Interviewer: The target is a nucleic acid-binding protein from Verrucomicrobiales, possibly a single domain of it: MFILDTNHLRELTDGTVLGEKLRQRILASKTGVVTSIISADESLRGWLALIARAASPERESEAYSRLNETISILGDLVRLPYDLDAAARFQSFRKAGVRIGSKDLKIACIALEYDATVLTRNTRDFAVVPGLKMENWLD

The starting nanobody, numbered sequentially along its chain, is: QVQLQESGGGLVQPGGSLRLSCAASGSDISIYSMGWYRQAPGKQRELVAAISRTGNTVYADSVKGRFTISRDNAKNTVYLQMNSLKPEDTAVYYCTAINLGLLADYWGQGTQVTVSS

Designer: Every structure and binding effect here is computed, not measured.

Interviewer: What does D to P at position 105, in the binder's CDR3, do?

Designer: It is expected to hurt. Neither this design nor the starting one can be placed reliably on the target, so contacts offer no explanation. The starting sequence remains the baseline.

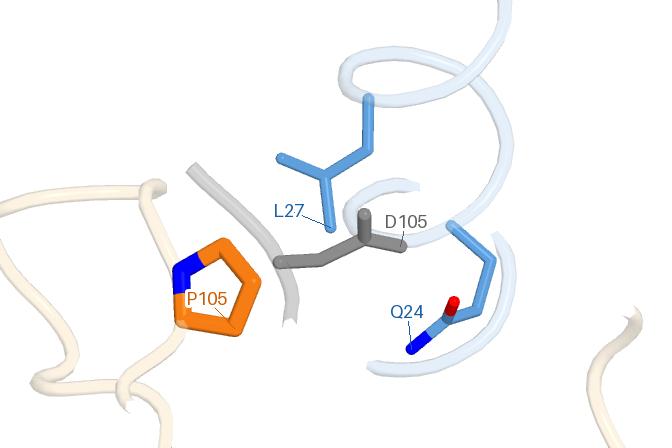
D to P at position 105 near target Q24 and L27, with the old side chain gray, the new one orange and target residues blue. Each close-up shows one of several predicted models, with close polar atoms joined by dashes; only those that persist from model to model count as bonds in the text.

Interviewer: What about R to Y at position 53, in CDR2, with D to E at position 105?

Designer: Predicted affinity decreases. The binding geometry is still uncertain, and the two effects cannot be separated. Neither substitution stays.

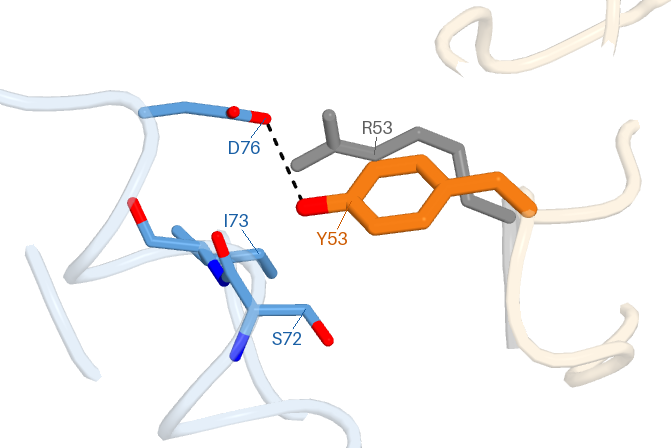
R to Y at position 53, near target S72, I73 and D76.

Interviewer: And R to K at position 53?

Designer: The modelled interaction gets much stronger. The binder now settles into a defined position, where K53 hydrogen-bonds to target S72 and forms a salt bridge with target D76. Arginine is also positive, so lysine's smaller, flexible tip may simply fit this helical surface better. This becomes the baseline.

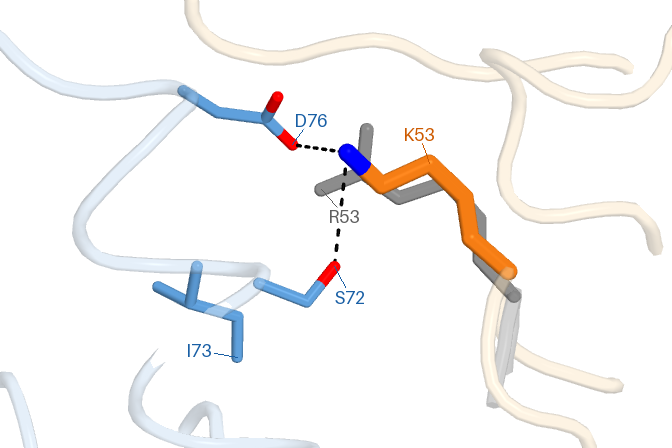
R to K at position 53, near target S72, I73 and D76.

Interviewer: How does A to Y at position 50 fare with L to D at position 100?

Designer: Predicted affinity falls sharply. In the baseline, CDR2's A50 rests against target E20, while CDR3's L100 nestles among target L12, R23, I26 and L27. Now the docking is unreliable. Tyrosine may be too bulky, or aspartate may put a charge into a largely hydrophobic patch. Both are dropped.

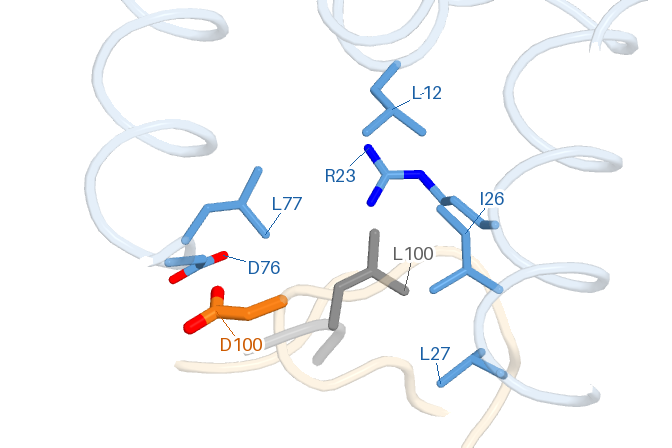
L to D at position 100, overlaid on the earlier pose near target L12, R23, I26 and L27.

Interviewer: What happens with V to P at position 58 and L to E at position 100?

Designer: The pair is expected to hurt badly and is discarded. CDR2's V58 normally lies against target G15, T16, V17 and E20, but this design has no dependable placement. Both acidic replacements of L100 accompany large losses, suggesting a need for a nonpolar side chain, though proline could also distort the strand at 58.

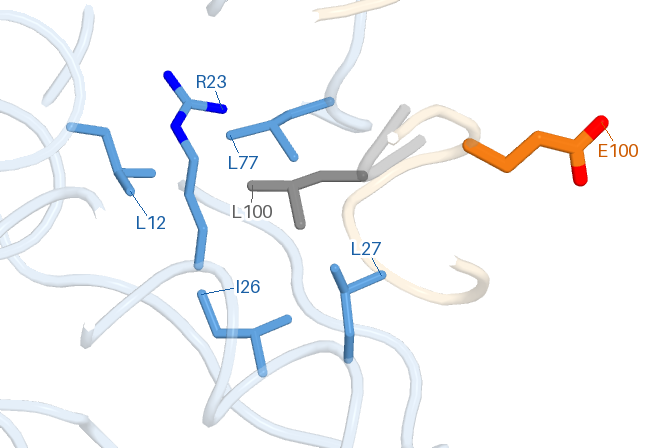
L to E at position 100, overlaid on the earlier pose near target L12, R23, I26 and L27.

Interviewer: Take T to R at position 54 with D to L at position 105.

Designer: The modelled interaction gets far weaker. Binder T54 sits against target N68 and hydrogen-bonds to E69, and binder D105 leans on target L27. Arginine near glutamate and leucine near leucine sound compatible, yet the binder's position becomes uncertain. Either could be responsible, and the baseline stands.

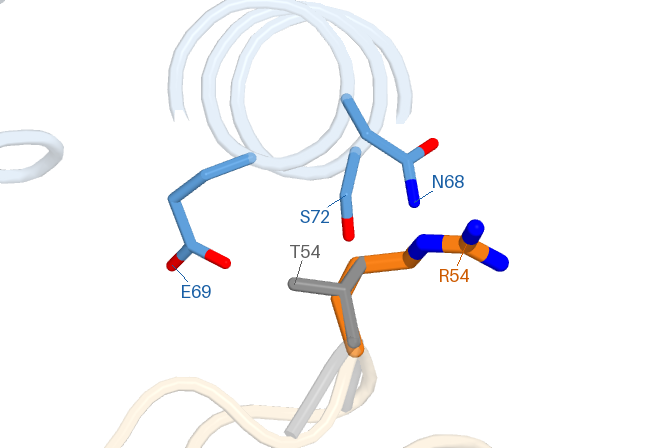
T to R at position 54, overlaid on the earlier pose near target N68, E69 and S72.

Interviewer: What does L to Y at position 103, in CDR3, do?

Designer: It brings a large drop in predicted affinity. L103 only grazes target L27, K30 and T31, yet tyrosine leaves the docking unresolved. Such light contacts don't explain the loss, though the ring might disturb the loop's shape. Leucine stays.

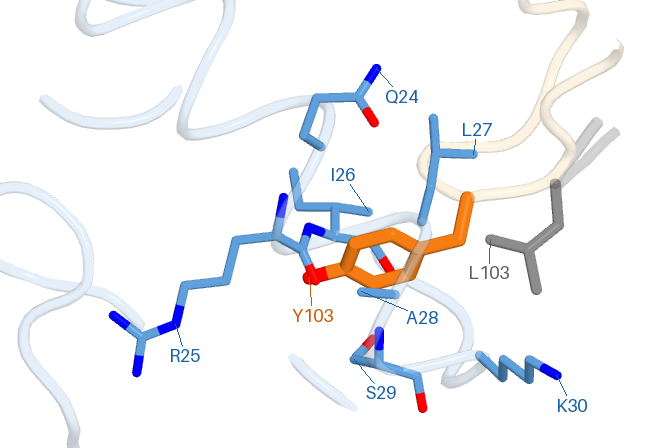
L to Y at position 103, overlaid on the earlier pose near target L27 and K30.

Interviewer: And next door, A to W at position 104?

Designer: That is expected to hurt. Alanine and tryptophan both just brush target L27, so the added bulk finds no new partner. The cause of the loss is unclear, and A104 remains.

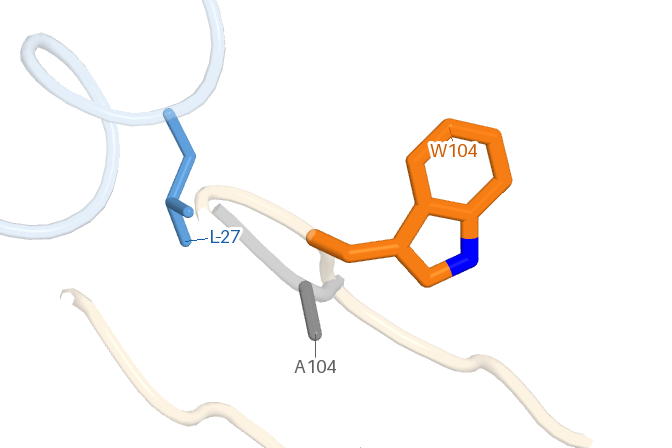
A to W at position 104, near target L27.

Interviewer: How about I to M at position 98, also in CDR3?

Designer: Predicted affinity increases. Isoleucine contacts target L27, whereas methionine keeps that contact and reaches target R23 as well. Its longer, unbranched chain probably lies more easily along the helix, where arginine's hydrocarbon stem offers nonpolar surface. M98 joins the baseline.

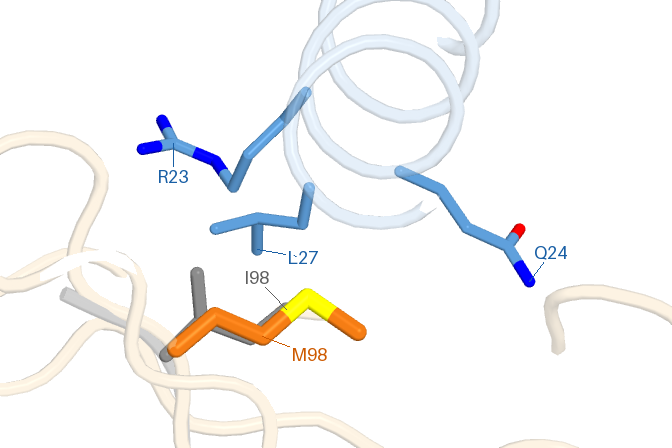
I to M at position 98, near target R23, Q24 and L27.

Interviewer: What comes of S to T at position 33, in CDR1?

Designer: The modelled interaction gets weaker. Both side chains skim target E20 and R23, so the extra methyl group adds no evident contact, and nothing there accounts for the decline. The baseline keeps serine.

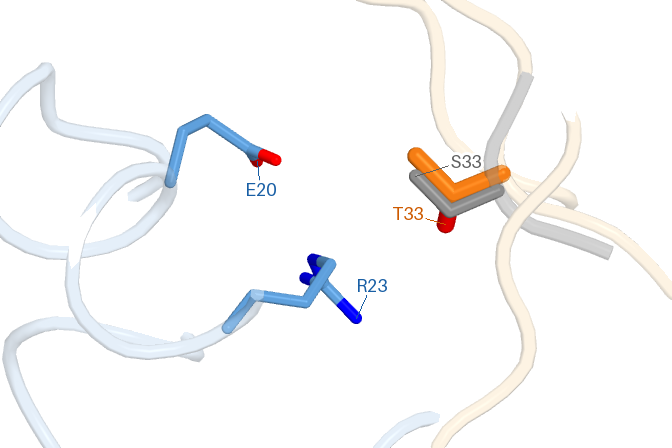
S to T at position 33, near target E20 and R23.

Interviewer: In CDR2, what about S to R at position 52 with T to N at position 54?

Designer: Predicted affinity decreases steeply. S52 hydrogen-bonds to target E69. Arginine instead forms salt bridges with target E20 and E69 and a hydrogen bond to the L12 backbone, but it also approaches the positive R23. Meanwhile, N54 gives up threonine's N68 contact and E69 hydrogen bond, only brushing target S65 and E69. Repulsion, lost contacts or both may outweigh the new bridges. Neither substitution is kept.

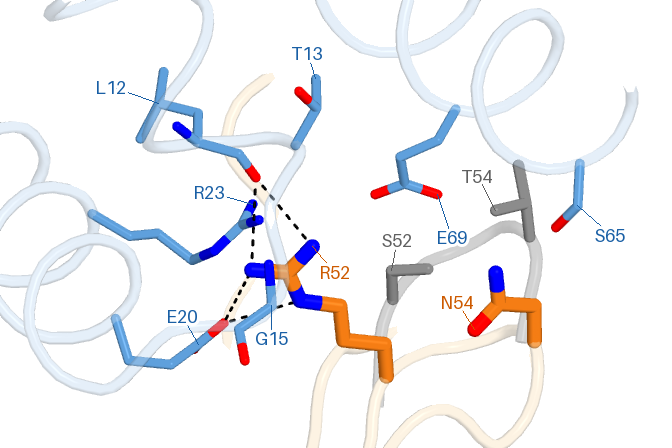
S to R at position 52 and T to N at position 54, near target L12, E20, R23, S65 and E69.

Interviewer: And S to T at position 52 with N to D at position 56?

Designer: Together they are expected to hurt greatly. Binder S52 and N56 both hydrogen-bond to target E69, and without them no reliable arrangement emerges. Aspartate plausibly repels E69 where asparagine could donate a hydrogen bond, although threonine's branch may also crowd the site. The baseline is unchanged.

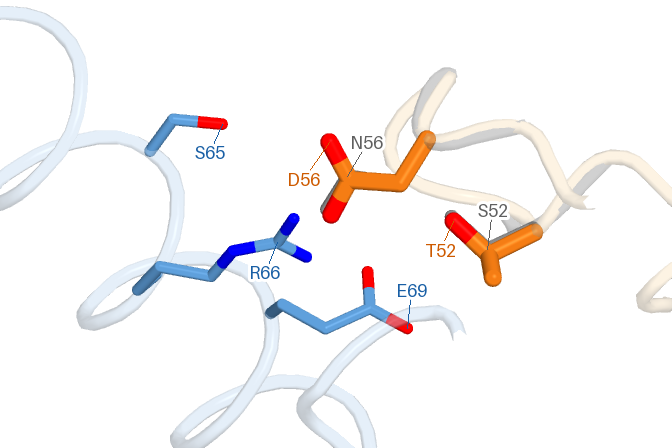
S to T at position 52 and N to D at position 56, overlaid on the earlier pose near target S65, R66 and E69.

Interviewer: What does N to L at position 99, in CDR3, do?

Designer: The modelled interaction weakens severely. N99 has only glancing contact with target L27 and D76, but with leucine the docking becomes doubtful. Perhaps this position shapes the loop and prefers a compact polar residue. Leucine is not retained.

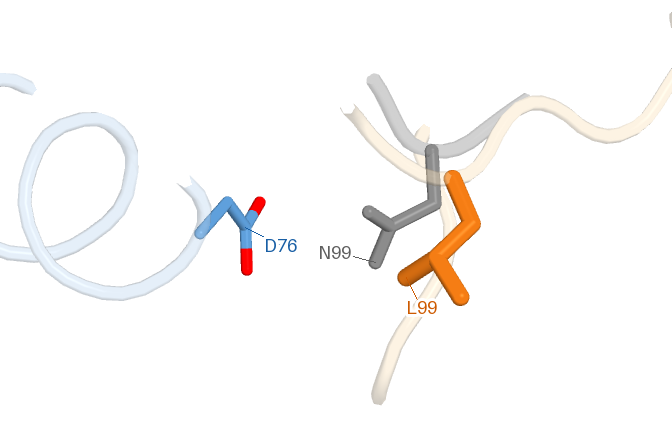
N to L at position 99, overlaid on the earlier pose near target D76.

Interviewer: How does S to T at position 33 fare alongside G to K at position 101, in CDR3?

Designer: This design is expected to help. G101 hardly reaches target D76, whereas K101 rests against it and makes a backbone-to-backbone hydrogen bond. Binder T33 now presses on target R23, and binder D105 gains a hydrogen bond to target Q24, although L100 loses touch with target L12. Since T33 alone lowers predicted affinity on the same baseline, lysine likely drives the gain, perhaps by reseating the loop, as it forms no salt bridge. Both enter the baseline.

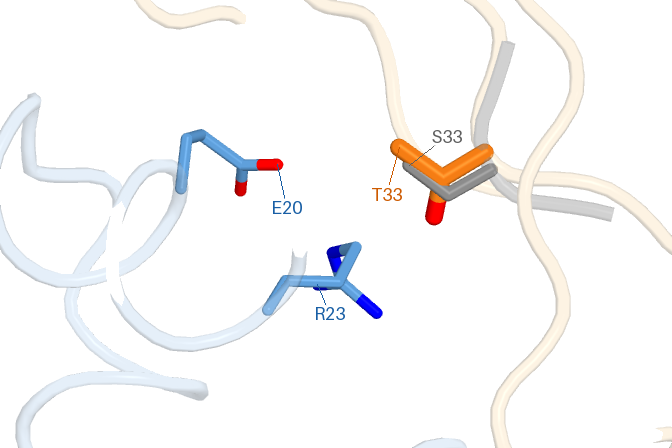
S to T at position 33, near target E20 and R23.

Interviewer: What about T to L at position 54 with N to S at position 99?

Designer: Predicted affinity rises. L54 trades threonine's hydrogen bond for close contact with target E69, while staying against N68. S99 grazes target L27, just as asparagine does in the baseline. Leucine may cover the helix better, or serine may ease the loop, but neither is isolated. Both are carried forward.

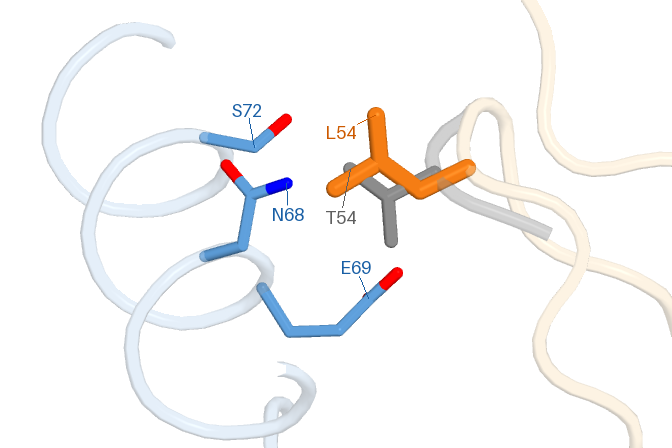
T to L at position 54, near target N68, E69 and S72.

Interviewer: And A to L at position 104?

Designer: The modelled interaction is essentially unchanged. Leucine skims target L27 as alanine does. As with tryptophan, a bigger side chain builds no extra interface, so the baseline keeps A104.

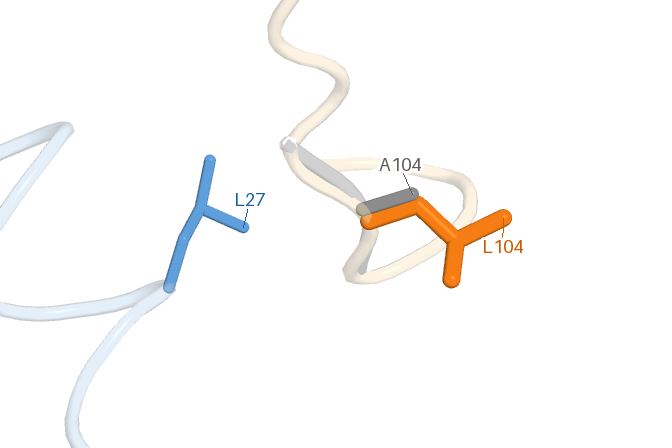
A to L at position 104, near target L27.

Interviewer: What happens with S to P at position 52 and L to V at position 54?

Designer: The modelled interaction gets much weaker. P52 lacks serine's hydroxyl and makes no lasting target contact, and binder N56 loses its hydrogen bonds to target S65 and E69. V54 keeps leucine's contacts with N68 and E69 and adds S72. That points toward a disrupted hydrogen-bond network, though valine could contribute. Both are dropped.

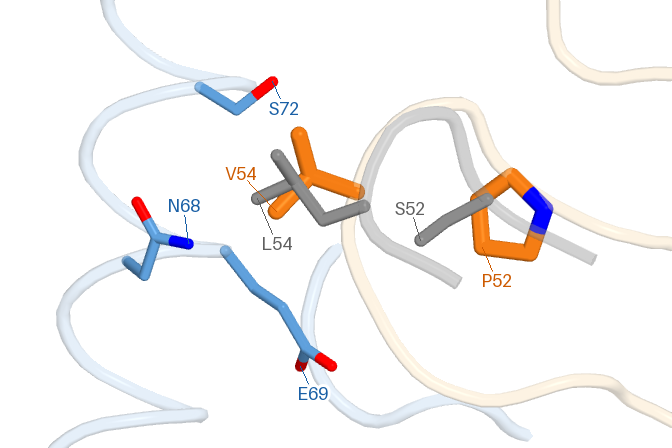
S to P at position 52 and L to V at position 54, near target N68, E69 and S72.

Interviewer: Which design is best overall?

Designer: The one carrying T33, K53, L54, M98, S99 and K101. Its predicted affinity is far above the start's, and its interface is modelled with confidence: QVQLQESGGGLVQPGGSLRLSCAASGSDISIYTMGWYRQAPGKQRELVAAISKLGNTVYADSVKGRFTISRDNAKNTVYLQMNSLKPEDTAVYYCTAMSLKLLADYWGQGTQVTVSS

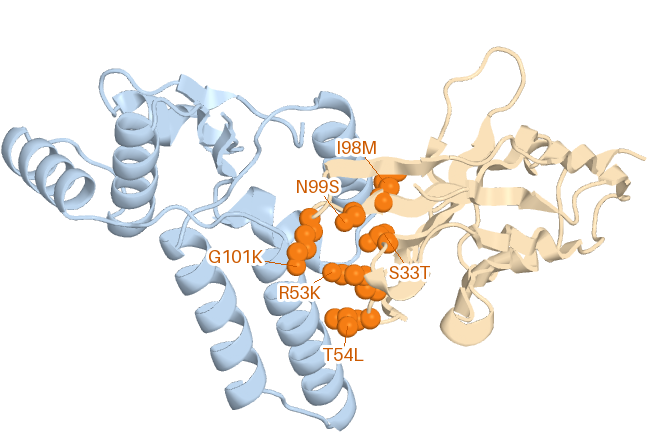
The final complex, with the target pale blue, the binder pale orange and side chains that differ from the start as orange spheres.

Interviewer: What does this target want from a binder?

Designer: The predictions favor polar pairing along the target helix from S65 to D76. Binder K53 meets S72 and D76, small neutral S52 and N56 hydrogen-bond to E69, and N56 also reaches S65. L54 covers N68 and E69, while K101 rests on D76.

On the target's other contact surface, they favor mostly nonpolar side chains. Binder M98 and L100 cover the stretch from R23 to L27, with T33 against R23 and D105 against L27. Framework L47, together with A50 and V58, lies around target V17 and E20.

They disfavor leucine at binder position 99, large aromatics at 103 and 104, and the original arginine at 53. Acidic residues at 56 or 100 and replacements for S52 also look risky, though that evidence comes only from paired substitutions.